Mutating a minibinder against PurS

The target was PurS, a subunit of phosphoribosylformylglycinamidine synthase, an enzyme of purine biosynthesis.

Target sequence: MRLTKMQYQATVTIEQKAGMLDPEGTTAKRALGHLGYAVESVKTAKLYEIVLEAESAEVAEQKVDEMCQKLIANPIIHNYTIKLKELN

The binder was a 65-residue miniprotein that began as: MYLATITIKYPNFNPPEETYLYILEDDKDLEEQIEEAVDDAKDLAEEAYGISKEDQGYDYTVERI

The predicted pose of the binder on its target:
């Protein structure tokens, strides 16, 4: 019997942990000020959309969490969130 | 004005590099402004990540805007 795998899209948002300096946001804010846009703050994040096959949403999330821990995020300096949706 | 796109490189770190944006002015020496921006970017990265400025690499591009 073949295992049924569904296709999932995981949206991963990666940002600096609370209290960590965000140098990219800091310099972007200053650059925007030079261009005449007064803003209170700029915060940066990286977003990944990952498509994978898995037996369930739980398995898909576990795999994506491993990807974050091992490669696409740095758990020492980052927080990340994972949102899953099943694709048709 | 000029947009300076400065990439700071981190040895043995994740992420291995980050890109910082600076606006440079026409009425100042361009090379001096780039040197100051790189120094500022390295200061920020050291403060954020604890990576010594001497260990950081960099690259940059500049374009008129």
């Amino acid at each position: 019997m073949r295992l049924t795998k569904m296709q999932y899209q995981a949206t991963v948002t990666i940002e600096q942990k609370a209290g960590m300096l965000d140098p990219e946001g800091t310099t972007a804010k200053r650059a925007l000020g030079h261009l005449g846009y007064a803003v209170e703050s700029v915060k940066t994040a990286k977003l990944y959309e990952i498509v994978l096959e898995a037996e369930s949403a739980e398995v898909a999330e576990q795999k994506v969490d491993e990807m974050c821990q091992k490669l696409i995020a740095n758990p020492i300096i980052h927080n990340y969130t994972i949102k899953l949706k099943e694709l048709n | 004005m000029y947009l300076a796109t400065i990439t700071i490189k981190y040895p043995n770190f994740n992420p291995p590099e980050e890109t910082y944006l600076y606006i440079l002015e026409d009425d100042k020496d361009l090379e001096e402004q780039i040197e100051e921006a790189v120094d500022d970017a390295k200061d920020l990265a050291e403060e954020a990540y604890g990576i010594s400025k001497e260990d950081q690499g960099y690259d940059y591009t500049v374009e008129r805007i």

The site on PurS took in a helical stretch from P23 to L35, the loop residues M20 and L21 just before it, and Q16 on a strand. It also included a patch running from the helical L71 and I72, through the loop residues A73, N74 and I77, to H78 on a strand.

All the structures and outcomes here were computed, and none was confirmed by experiment. Each variant was made from, and compared with, the best design up to that point, which we'll call the working design.

1. We began with Y49K, in the binder's first helix. The tyrosine hydrogen-bonded to target Q16 and rested against target P23 and I77. So here's the deal with Y49K: it was predicted to bind far worse. The lysine variant could not be placed on the target with any confidence. A flexible, charged chain was probably a poor substitute for a ring lying against nonpolar residues.

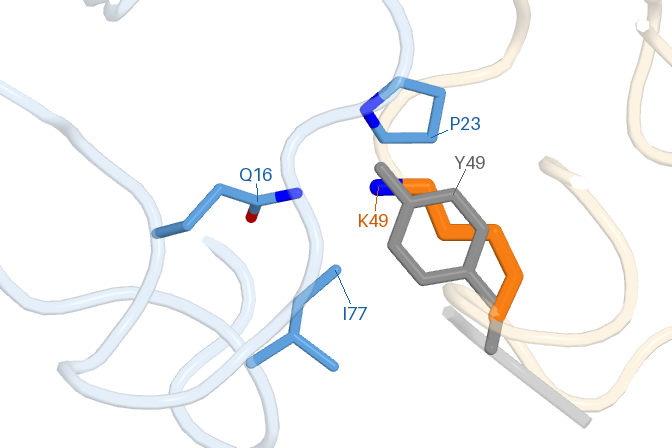
Y49K with target Q16, P23 and I77, showing the old side chain in gray, the new one in orange and target residues in blue. Throughout, dashed lines are the polar contacts of just the one model drawn; the discussion ignores those that don't recur across predictions.

2. P15S changed a binder loop proline that only grazed target I77 and H78. In the prediction, this mutation disfavored binding. Serine made no lasting contact, and its neighbors suffered too: binder F13 lost its packing on target I77, and binder N14 lost its hydrogen bonds to the backbone of target L71 and A73. The rigid proline may have been holding the loop in shape.

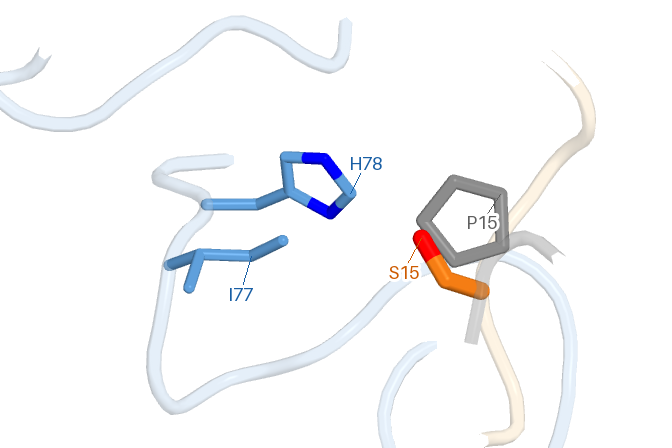
P15S with target I77 and H78.

3. Y49F removed the hydroxyl from the binder tyrosine that touched target Q16, P23 and I77. Our model suggested that it hindered recognition of the target. Phenylalanine still lay against P23 and I77, and binder L44 picked up a contact with target L21, but the hydrogen bond to Q16 was gone. That bond therefore seemed to contribute something the ring alone could not.

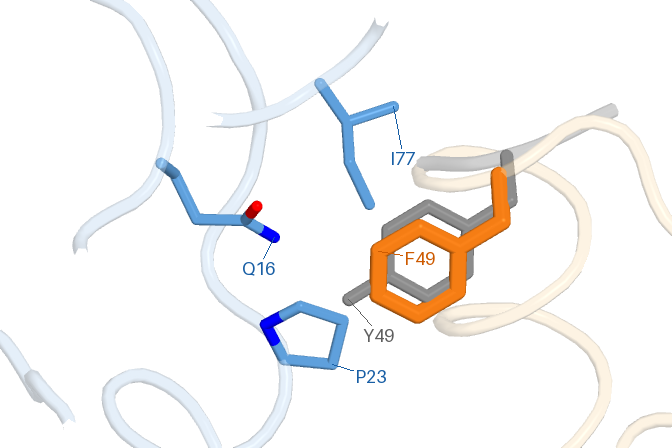
Y49F with target Q16, P23 and I77.

4. F13Y added a hydroxyl to a binder loop residue that sat against target I77. Relative to the working design, it seemed to disfavor complex formation in the model. Tyrosine kept the I77 contact and found no hydrogen-bond partner on the target. An unpaired polar group can be costly at an interface, though the contacts alone did not establish that here.

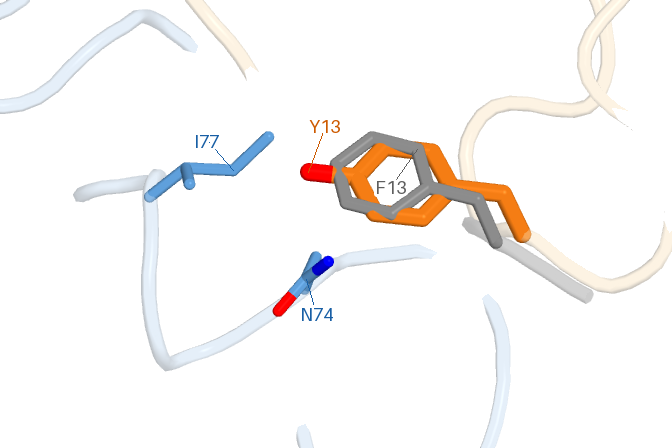
F13Y with target N74 and I77.

5. I65L changed the binder's last residue, on its third strand, where isoleucine just brushed target L35. With leucine in place, the binder was expected to bind about as before. The contact with L35 stayed marginal, and binder L44 gained one with target L21. This position was probably too peripheral for branching to matter, and the working design kept isoleucine.

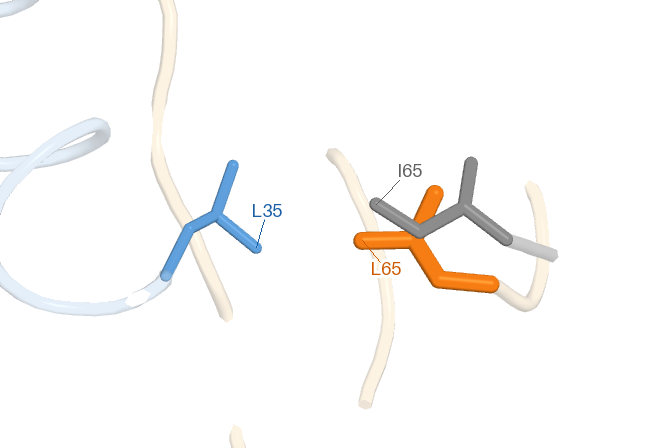
I65L with target L35.

6. D26E lengthened an acidic side chain in a binder loop with no persistent target contact. So, D26E versus the working design: they were predicted to bind about the same. Glutamate did not engage the target either, although binder L44 again touched target L21. Keeping the charge at a position outside the interface presumably changed little, and the mutation was not carried forward.

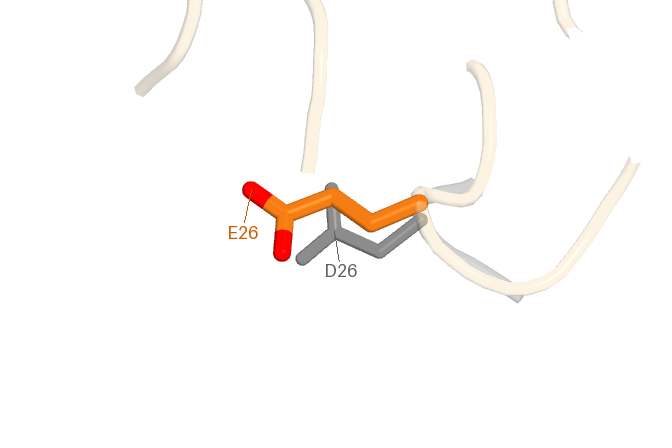
D26E, with no target residue near enough to be drawn.

7. I23Q put a polar side chain on the binder's second strand, where isoleucine nestled against target A31, H34 and L35. Here's how that one went: predicted binding got worse. Glutamine still touched A31 and H34, and even hydrogen-bonded to H34, but it lost L35. The new bond apparently could not make up for isoleucine's fit on this largely nonpolar helix face.

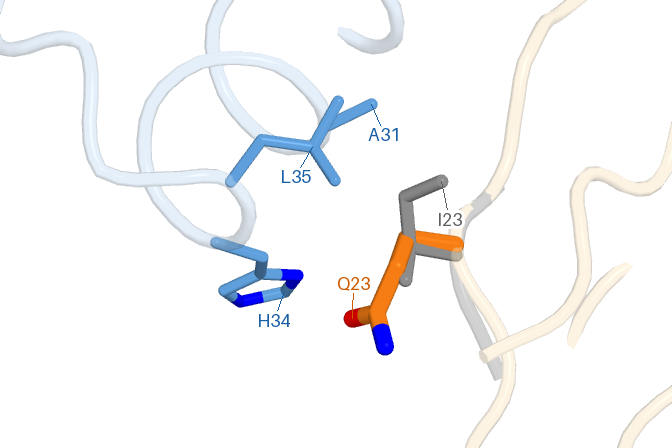
I23Q with target A31, H34 and L35.

8. D40E, in the binder's first helix, extended an aspartate that formed a salt bridge with target R30. This mutation worked against binding in the model. Yet glutamate kept the salt bridge, and the backbone of binder I23 gained a hydrogen bond to target H34. The contacts did not explain the loss, though a longer, more flexible chain may have been costlier to hold in place.

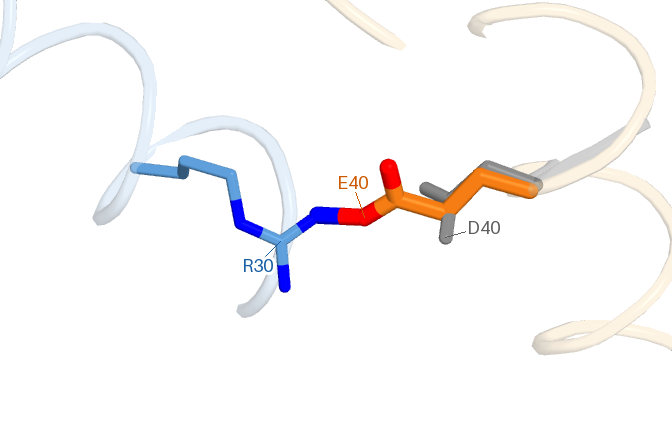
D40E with target R30.

9. I23L swapped the binder isoleucine that met target A31, H34 and L35 for its isomer. The model suggested that this impaired recognition. Leucine reached all the same residues, so greasiness was evidently not enough. Both leucine and glutamine lack isoleucine's beta branch, the fork next to the backbone, which suits a strand and may have given a closer fit.

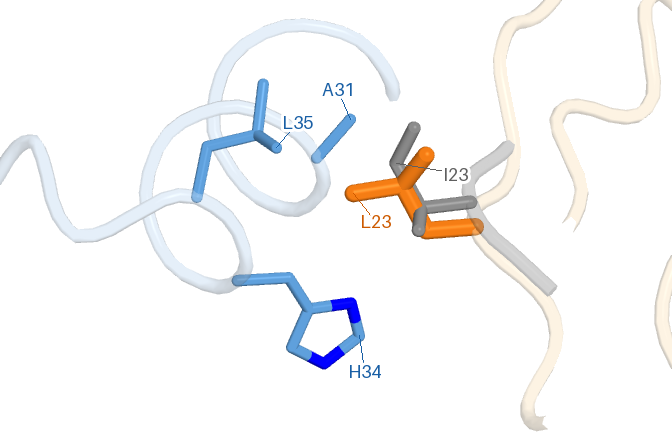
I23L with target A31, H34 and L35.

10. N14T changed a binder loop asparagine that hydrogen-bonded to the backbone of target L71 and A73. It also touched target N74 and bonded to it through its own backbone. Against the working design, N14T was predicted to favor complex formation, and it became the new working design. Threonine lost the bonds to L71 and A73, but packed against A73 and N74 and kept the backbone bond to N74. A compact, beta-branched side chain may have suited this patch better.

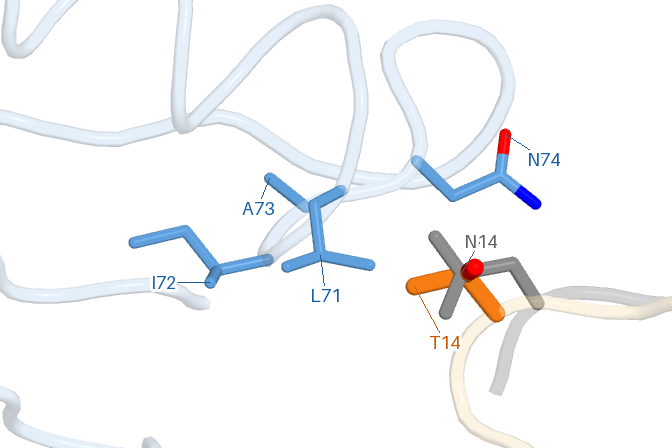
N14T with target L71, I72, A73 and N74.

11. Y49W, made on the N14T background, enlarged the binder ring that bonded to target Q16 and lay against P23 and I77. With tryptophan there, the binder was predicted to bind much more loosely. The new ring touched target Q16, M20, P23 and I77, but made no hydrogen bond to Q16. Phenylalanine had lost that bond too, so the larger penalty may have come from crowding.

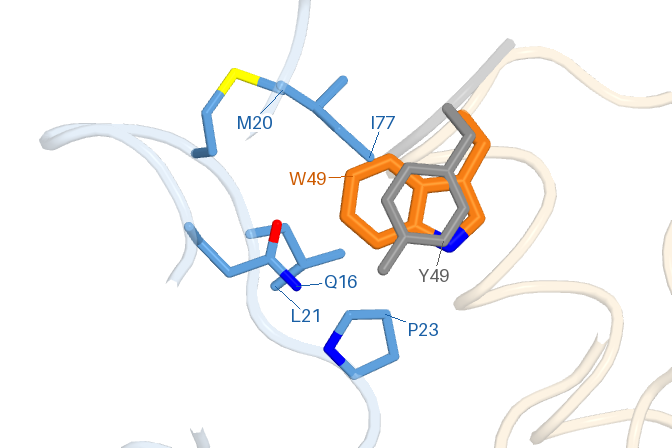
Y49W with target Q16, M20, L21, P23 and I77.

12. E47M replaced a glutamate in the binder's first helix that leaned on target L21. Side by side, the variant and the working design were expected to bind about equally. Methionine made the same contact, which suggested that the carbon portion of either side chain was sufficient and the charge mattered little. Glutamate stayed.

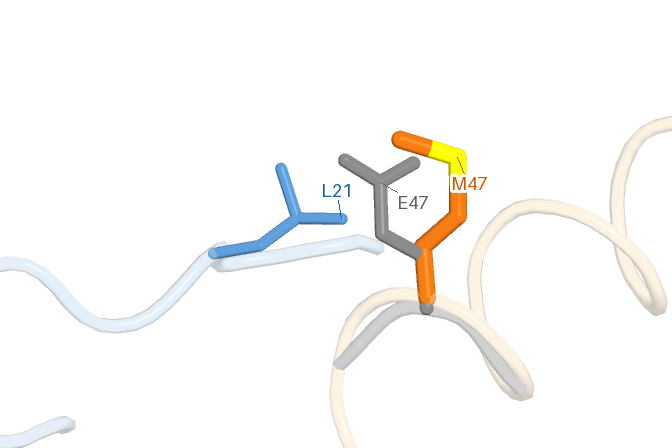
E47M with target L21.

13. Q56L changed a binder loop glutamine that had no stable contact with the target. The story here was that the variant was predicted to bind better, so the working design now carried N14T+Q56L. Leucine made no stable target contact either, and binder L44 lost a contact it had been making with target P23. The contacts did not account for the gain; an indirect effect on the binder's own fold was one possibility.

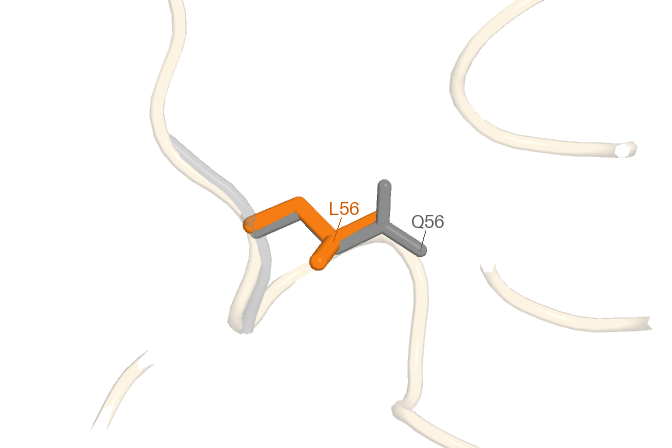
Q56L, with no target residue near enough to be drawn.

14. E47M came up again, now on the N14T+Q56L background, where the binder's glutamate still rested on target L21. The mutation had an essentially neutral influence on computed binding. Methionine touched L21 as before, reinforcing the idea that this position accepted either side chain. The working design was unchanged.

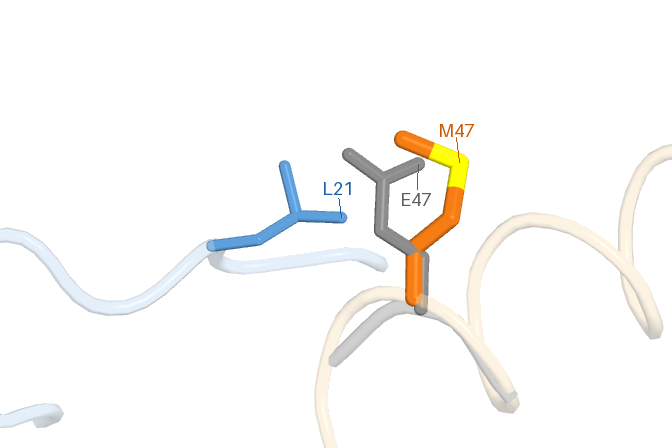
E47M with target L21, on the N14T+Q56L background.

15. A48L enlarged an alanine in the binder's first helix that was tucked against target L21 and P23. Our model suggested that it severely hindered recognition, and no reliable bound arrangement emerged. With alanine's lone methyl group already touching the target, there was probably no room for leucine.

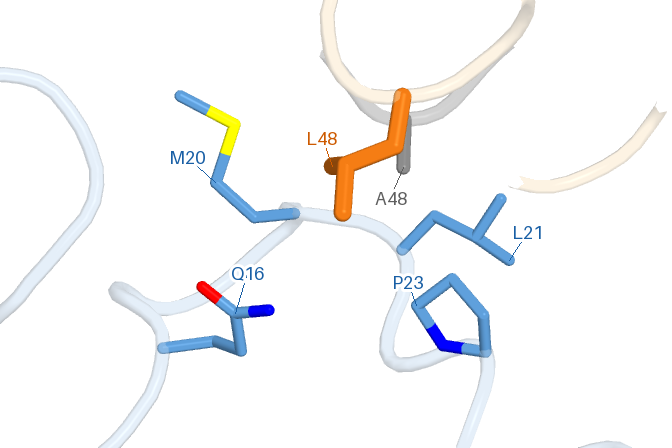
A48L with target Q16, M20, L21 and P23.

16. T14I returned to the binder loop. In the current working design, threonine hydrogen-bonded to the backbone of target L71, besides packing on A73 and N74 and making its backbone bond to N74. The mutation seemed to leave modelled complex formation about the same. Isoleucine traded the L71 bond for packing against L71 and kept the rest. The beta-branched shape these residues share may have counted for more than side-chain hydrogen bonding. Threonine was retained.

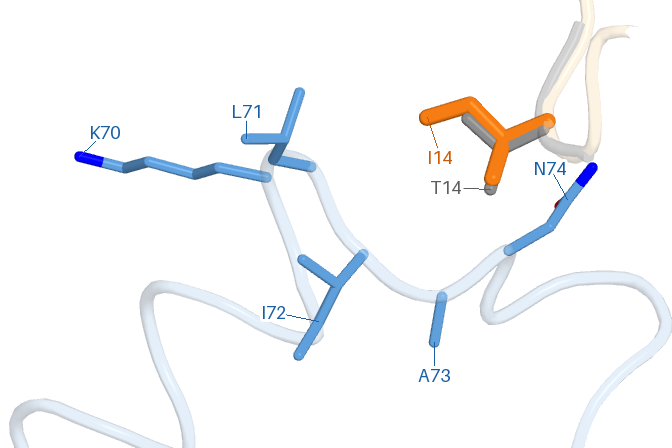
T14I with target K70, L71, I72, A73 and N74.

17. E18Q neutralized a glutamate on the binder's second strand that lay against target E24, placing like charges close together. Once glutamine was in, the binder was expected to bind far more weakly, and it could not be confidently positioned on the target. Simple electrostatics would have suggested the opposite, and the contacts offered no explanation.

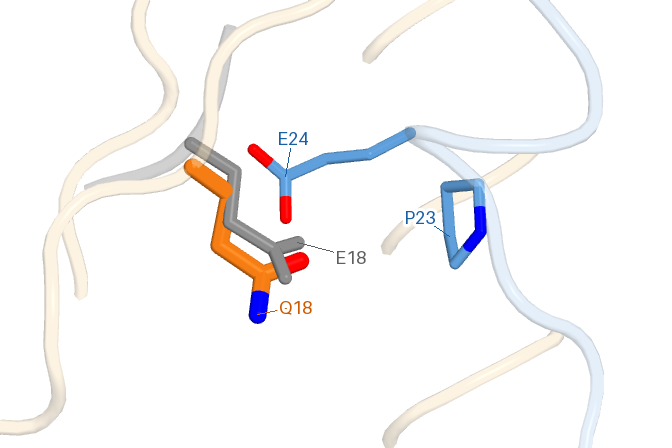
E18Q with target P23 and E24.

18. E18S put a short, neutral side chain in place of that same binder glutamate beside target E24. So, E18S versus the working design: the variant was predicted to bind more weakly, though the drop was smaller than with glutamine. Serine still touched E24, and binder L44 regained target P23. Both replacements removed the like-charge pairing and both fell short, so glutamate may have had a role that its target contacts did not reveal.

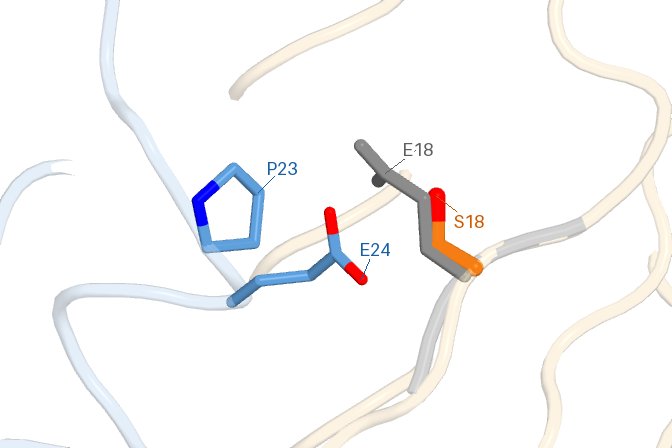
E18S with target P23 and E24.

The best design overall was N14T+Q56L. It was predicted to bind far better than the starting design, with a confidently modelled interface.

Final sequence: MYLATITIKYPNFTPPEETYLYILEDDKDLEEQIEEAVDDAKDLAEEAYGISKEDLGYDYTVERI

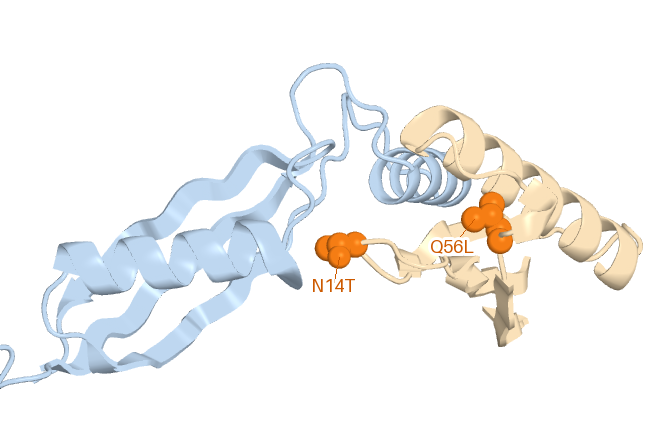
The final complex, with the target in pale blue, the binder in pale orange and the side chains that differ from the start as orange spheres.

So what did PurS want from a binder? The predictions favored a strand laid along the target's helix. Binder T19 and L21 made backbone hydrogen bonds to target E24 and T27, binder Y20 and Y22 rested on target T27, and binder I23 met target A31, H34 and L35. Isoleucine was preferred there over both leucine and glutamine, and glutamate at binder position 18 over both neutral replacements, despite the nearby acid.

On the binder's helix, the predictions favored tyrosine at 49, with its ring on target P23 and I77 and its hydroxyl reaching target Q16. They also favored a small alanine at 48, and aspartate at 40 opposite target R30. In the binder's loop, they favored phenylalanine at 13, beta-branched threonine or isoleucine at 14 against target A73 and N74, and proline at 15. Leucine at 56 helped for reasons that stayed unclear, while positions 26, 47 and 65 tolerated the swaps tried.

The changes the predictions argued against most strongly were extra bulk at binder positions 48 and 49, lysine at 49, and glutamine at 18.